# Side-chain replacements in a nanobody against an autophagy-related protein

The starting design is a 121-residue nanobody that meets its target, an autophagy-related protein, mainly through CDR2 and CDR3.

Target sequence: MAKSSFKLEHPLERRQAESGRIREKYPDRVPVIVEKAERSDIPDIDKKKYLVPSDLTVVQFVYVVRKRIKLSAEKAIFVFVKNTLPPTAALMSAIYEENKDEDGFLYMTYSGENTFGSP

Starting nanobody: AVQLQASGGGFVQPGGSLRLSCAASGFTVSDNSMGWFRQAPGKEREFVSSIISVINYINYADSVKGRFTISRDNSKNTVYLQMNSLRAEDTATYYCAKVEPFSTDEDDYYWGQGTQVTVSS

Structure prediction before any mutation:
Amino acid sequence: MAKSSFKLEHPLERRQAESGRIREKYPDRVPVIVEKAERSDIPDIDKKKYLVPSDLTVVQFVYVVRKRIKLSAEKAIFVFVKNTLPPTAALMSAIYEENKDEDGFLYMTYSGENTFGSP
Amino acid sequence: AVQLQASGGGFVQPGGSLRLSCAASGFTVSDNSMGWFRQAPGKEREFVSSIISVINYINYADSVKGRFTISRDNSKNTVYLQMNSLRAEDTATYYCAKVEPFSTDEDDYYWGQGTQVTVSS
Repeated sequence: MAKSSFKLEHPLERRQAESGRIREKYPDRVPVIVEKAERSDIPDIDKKKYLVPSDLTVVQFVYVVRKRIKLSAEKAIFVFVKNTLPPTAALMSAIYEENKDEDGFLYMTYSGENTFGSP
Repeated sequence: AVQLQASGGGFVQPGGSLRLSCAASGFTVSDNSMGWFRQAPGKEREFVSSIISVINYINYADSVKGRFTISRDNSKNTVYLQMNSLRAEDTATYYCAKVEPFSTDEDDYYWGQGTQVTVSS
């Protein structure tokens, strides 16, 4: 399991309360935490928490992350869920329901390398 | 400097239509994400519609789906909100904004001045 700075900075009870509040207020969105993979030299992301529309596809969200970190067009980005690349055509809502953490957030990790956890 | 000028508001009867315009300067509408928000007296500002240019994604609040249409004219650097089948509950000050995709942190947005829409008999 990748270590999450969001999980380290926020106790479980507060993370659960926040995700619960989000799901109640925005039932058509899913709460997602996006973090850089350890040991990747891809640019850092300045905002980790996203409220993603349920009907957005994985590939669409990856483009949004790509733009947020200002990654040049020739550089690759890979976005992982539980150390696996999700299907790019899948809906974010489907990925969320299958992979949400006990705190109610979906955790996604991005890297410049197609091998999660590899130096 | 980023500037946004919203216009096109007015008085309209229920069932009527209005088109709001948001002229932008200091950035290119085609390269950025834009949104419409509204605030009725005594209520918090609420999301109406957005267009996320990098993925060509358009979103609407449930309360306006099927009645409102967001669009843009890149040659005029302008975003539009076509409002049809207007109801009394649509009465509000409408704001356009340059937005950050999928964020609720409005401190990162650039806001235009509002334009008043009043739906009344």

CDR3 pairs its backbone with the target strand at L51 and sets acidic side chains against target K47 and R68. CDR2 covers target P53, L56 and the helix bearing Y63 and V64. Numbering is sequential along each chain, not by an antibody scheme. All structures and binding effects here come from computation rather than measurement.

## F to W at position 102, S to T at position 103

Binder F102 makes the backbone hydrogen bond to target L51 and nestles among P53, L56, F61 and V64; binder S103 has no lasting contact. Put simply, the variant is predicted to stick about as tightly as before, and the starting design stays.

W102 keeps those contacts except F61, while T103 reaches target K47 and Y50. The pocket apparently tolerates a larger aromatic ring.

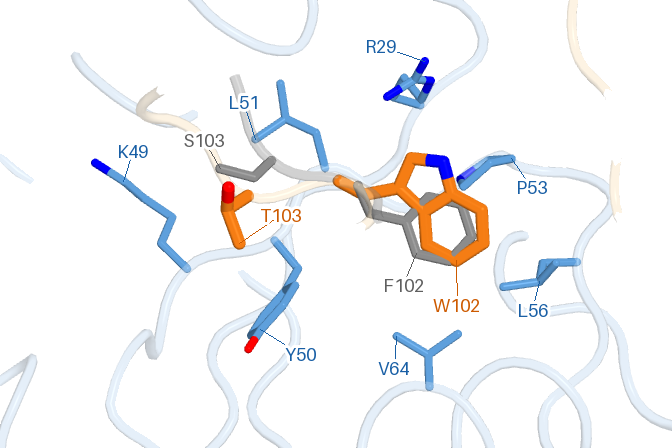
F to W at 102 and S to T at 103 near target Y50, L51 and P53, with old side chains gray, new ones orange and target residues blue. These views use one predicted model apiece and draw its polar contacts as dashes; a bond that most other predictions lack is treated as absent in the text.

## I to T at position 58, P to D at position 101, T to I at position 104

Binder I58 has no stable contact, P101 rests on target V64, and T104 on target L51. With these replacements, predicted binding ranks below the starting design.

D101 pairs with target R68 and I104 spreads over target I22, K49, Y50 and L51, but binder D105 loses its salt bridge to target K47. Losing proline's rigidity may outweigh the gains, though no replacement is isolated.

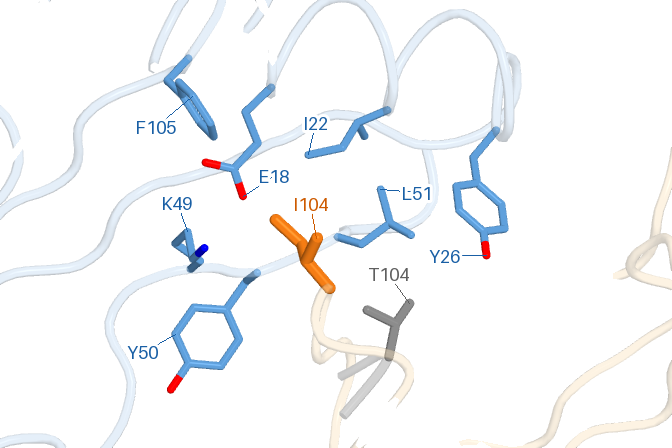
T to I at 104 near target I22, K49, Y50 and L51.

## Y to S at position 57, D to W at position 105

Binder Y57 lies against target P53 and L56 and hydrogen-bonds to D55; binder D105 pairs with target K47. These replacements strongly disfavor predicted binding.

The variant cannot be placed reliably, so its contacts are unknown. Removing either the ring or the charge could be responsible.

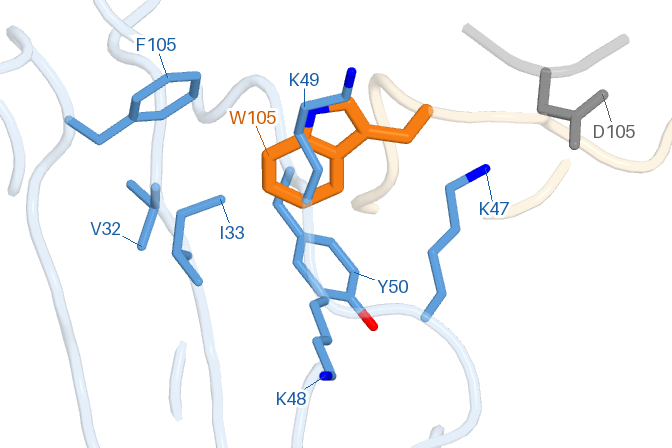
D to W at 105, overlaid on the earlier design's pose, near target K47, K48 and K49.

## I to S at position 55, Y to H at position 57, T to I at position 104

Binder I55 touches target Q60, Y63 and V64, while Y57 covers target P53 and L56 and T104 meets target L51. The prediction for this trio: binding far down against the starting design.

No dependable pose emerges. Smaller, more polar residues plausibly weaken the hydrophobic face of CDR2.

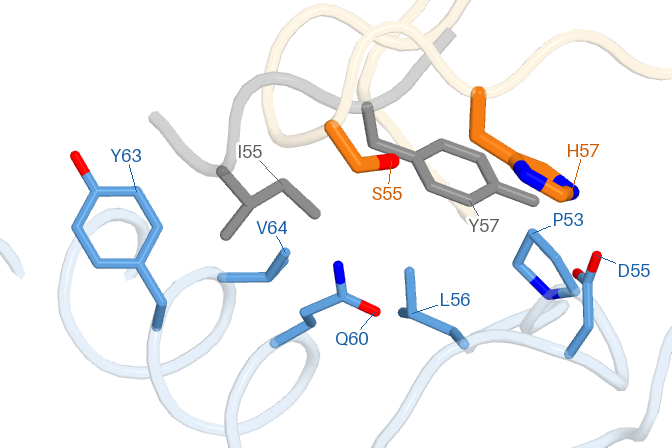
Y to H at 57 and I to S at 55 near target P53, L56, Y63 and V64.

## F to R at position 102, T to Y at position 104

Binder F102 fills the hydrophobic pocket around target L56, and T104 touches target L51. Grafting these replacements onto the starting design greatly loosens its predicted grip.

The binding geometry is uncertain. Burying arginine's charge would probably be costly, although the tyrosine may contribute.

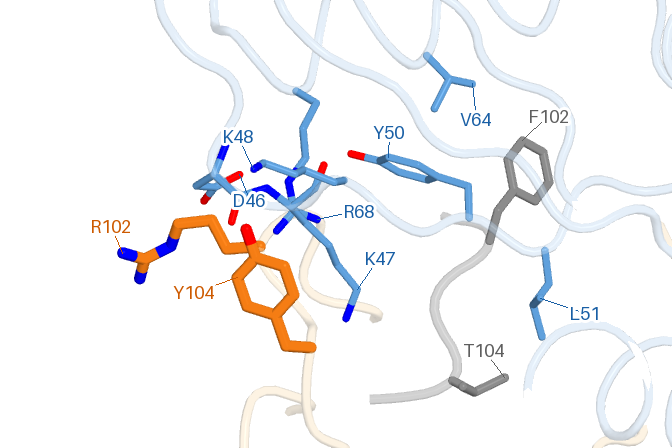
F to R at 102 and T to Y at 104, overlaid on the earlier design's pose, near target Y50, L51 and V64.

## I to Y at position 55, F to M at position 102

Binder I55 and F102 both touch target V64, one on the helix face and one in the pocket. This variant is expected to bind much less strongly and is set aside.

It finds no convincing placement. Tyrosine may crowd the helix, or flexible methionine may fill the pocket less well than a ring.

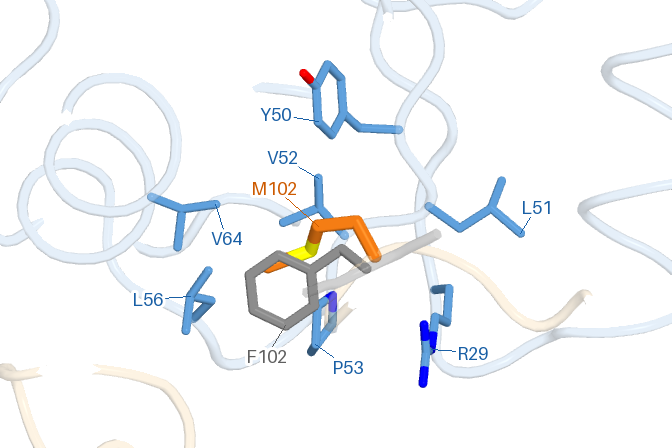
F to M at 102 near target L51, P53, L56 and V64.

## V to L at position 54, N to Q at position 59, S to D at position 103

Binder V54 only grazes target Y63, V64 and K67, N59 brushes target R29, and S103 has no regular partner. Put simply, these replacements make the modelled binder stick more tightly, and all three are carried forward.

L54 settles against target Y63 and K67, D103 forms salt bridges with target K47 and R68, and Q59 stays peripheral. Longer hydrophobic reach and complementary charge may both help.

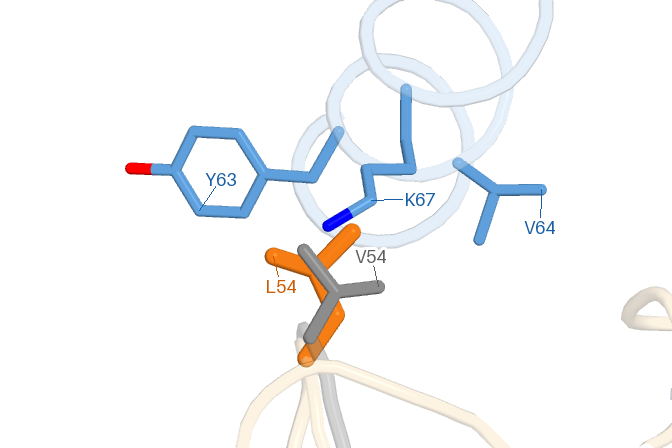
V to L at 54 near target Y63, V64 and K67.

## F to L at position 102

Binder F102 now touches target Y50, P53, L56, F61 and V64. With leucine, predicted binding ranks below the best design so far.

L102 keeps the backbone bond but loses target Y50 and L56, and binder D105 parts from target K47. Hydrophobicity alone seems insufficient without a ring's breadth.

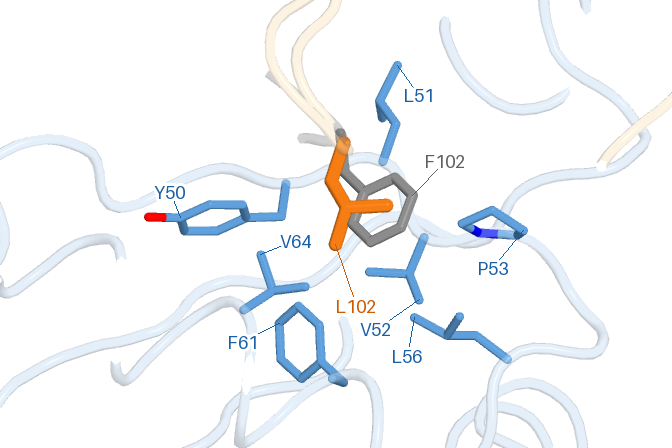
F to L at 102 near target Y50, P53, L56 and F61.

## Q to E at position 59

Binder Q59 skims target R29 and P53. This replacement has a roughly neutral influence on predicted binding and is not kept.

E59 gains a salt bridge to target R29, which perhaps only repays the cost of shedding water.

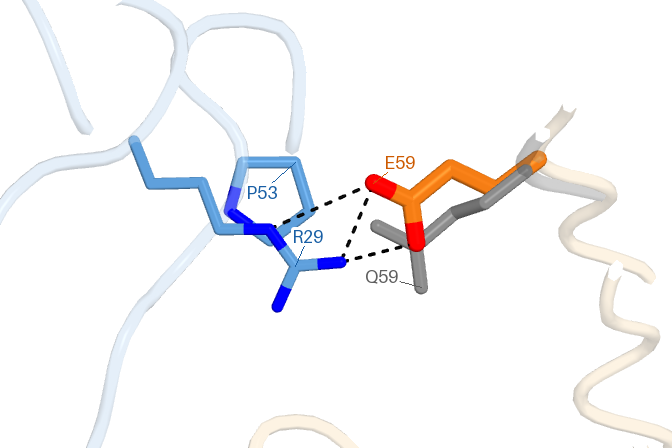
Q to E at 59 near target R29 and P53.

## T to W at position 104

Binder T104 touches only target L51. The prediction for tryptophan here: binding far up against the best design so far. The replacement is kept.

W104 contacts target E18, I22, P31, K49, L51 and F105 and adds a backbone hydrogen bond to K49. The indole appears to fill a second pocket, between helix and strand, outweighing a lost hydrogen bond from binder D31 to target K67.

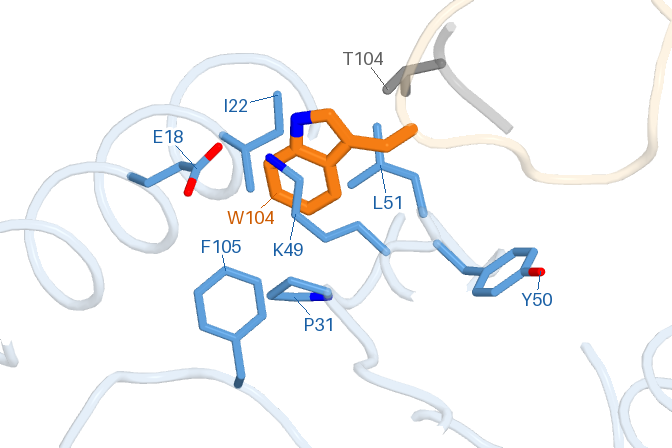
T to W at 104 near target I22, P31, K49, L51 and F105.

## V to I at position 99, D to E at position 108

Binder V99 makes no persistent contact; D108 pairs with target K47 and R68, close to the like-charged target D46. Grafting both replacements onto the best design so far improves its predicted grip, and both are retained.

E108 keeps the R68 bridge, leans on K47 and remains near D46, while I99 still lacks a target partner. The contacts do not clearly explain the gain.

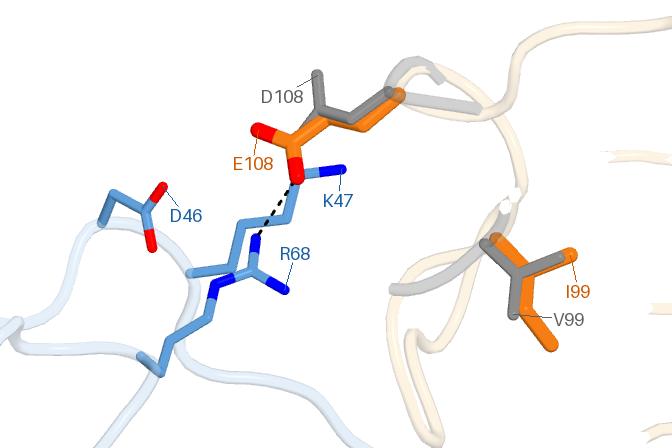
D to E at 108 and V to I at 99, with target D46, K47 and R68.

## Y to D at position 57

Binder Y57 covers target P53, D55 and L56 and hydrogen-bonds to D55. The aspartate variant is predicted to bind far less strongly.

D57 scarcely reaches target L56, and binder F102 loses target F61. The missing ring is a likely cause, possibly compounded by repulsion from target D55.

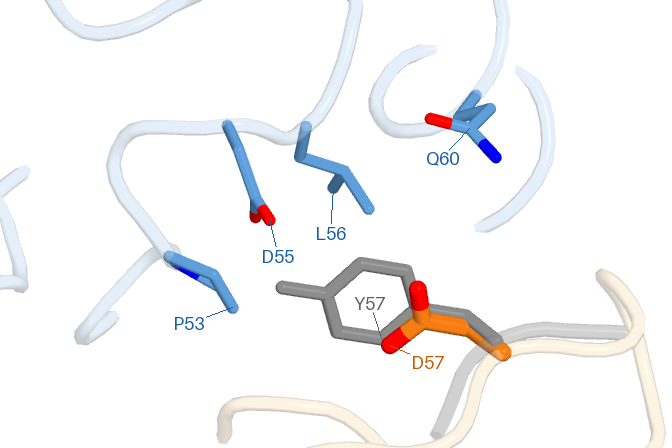
Y to D at 57 near target P53, D55 and L56.

## Y to R at position 57, E to L at position 108

Binder Y57 sits on target P53, D55 and L56, while E108 engages target K47 and R68. Put simply, this pair is predicted to make the binder stick far less tightly.

R57 still touches P53 and L56 and forms a salt bridge with D55, but L108 loses the R68 bridge and binder F102 loses target F61. Either the missing ring or the missing acid could account for the drop.

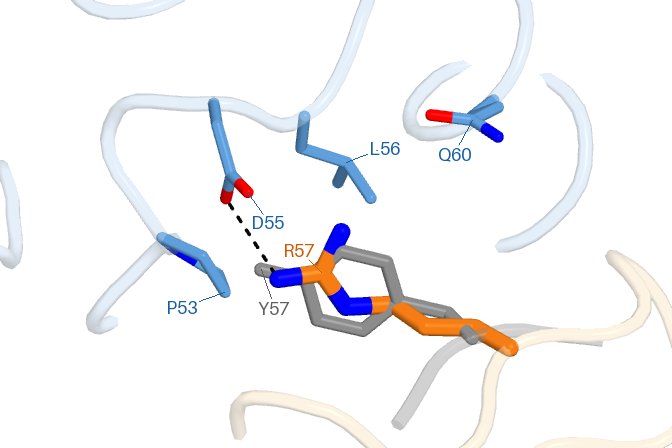
Y to R at 57 near target P53, D55 and L56.

## W to D at position 104

Binder W104 occupies the pocket lined by target I22, P31, L51 and F105. With aspartate, predicted binding ranks far below the best design so far.

D104 forms salt bridges with target K47 and K49 but sits near the acidic E18, and binder D105 loses its bridge. Charge pairing apparently cannot make up for an emptied pocket.

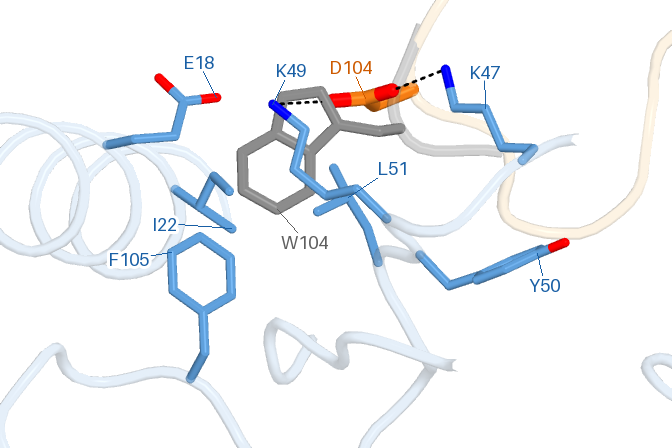
W to D at 104 near target E18, K47, K49 and L51.

## L to Q at position 54, D to W at position 103

Binder L54 lies along target Y63, V64 and K67, and D103 bridges target K47 and R68. Together, these replacements strongly disfavor predicted binding.

Q54 retains only Y63. W103 touches K47 and R68 without offsetting their charge, and binder D105 loses its bridge. Poorer packing and lost charge pairing may both matter.

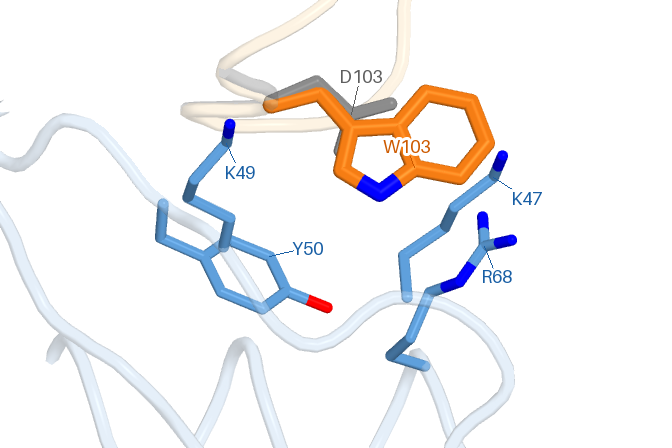
D to W at 103 near target K47, Y50 and R68.

## D to S at position 103, W to T at position 104

Binder D103 pairs with target K47 and R68, and W104 fills the pocket beside target I22. The prediction on restoring both starting residues: binding far down against the best design so far.

S103 hardly reaches R68, and T104 touches only target L51. The earlier single replacements at 104 suggest that tryptophan's removal explains much of the loss.

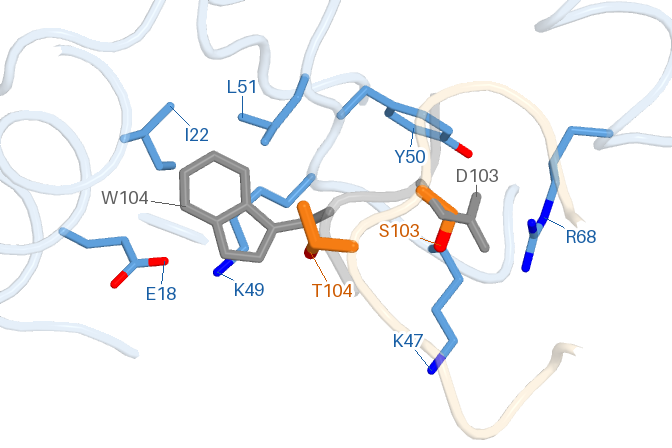
W to T at 104 and D to S at 103 near target I22, K47, L51 and R68.

## The final design and what the target favors

The best design overall: AVQLQASGGGFVQPGGSLRLSCAASGFTVSDNSMGWFRQAPGKEREFVSSIISLINYIQYADSVKGRFTISRDNSKNTVYLQMNSLRAEDTATYYCAKIEPFDWDEDEYYWGQGTQVTVSS

It carries V to L at position 54, N to Q at 59, V to I at 99, S to D at 103, T to W at 104 and D to E at 108. Its interface is modelled with confidence, and its predicted binding is far better than at the start.

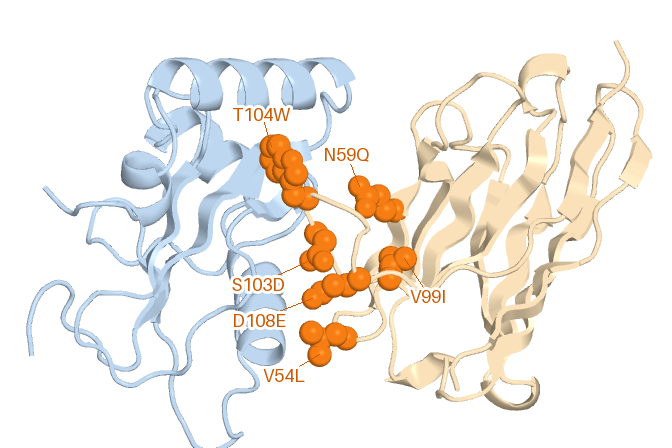
The final complex, with the target pale blue, the binder pale orange and side chains that differ from the start as orange spheres.

The predictions favor aromatic anchors at binder positions 102 and 104, with their backbones paired to target L51 and K49. Phenylalanine suits 102, where tryptophan also seems tolerated, and tryptophan at 104 gives the clearest single gain. In CDR2, they favor tyrosine at 57 and, on evidence from combined replacements, aliphatic residues at 54 and 55. Acidic residues at binder 103, 105, 107 and 108 complement target K47 and R68, though their individual contributions are unresolved.

The predictions argue against shrinking or charging the aromatic anchors, making the CDR2 face more polar, or trading CDR3 acids for hydrophobic residues. An extra salt bridge alone is no guarantee of better predicted binding.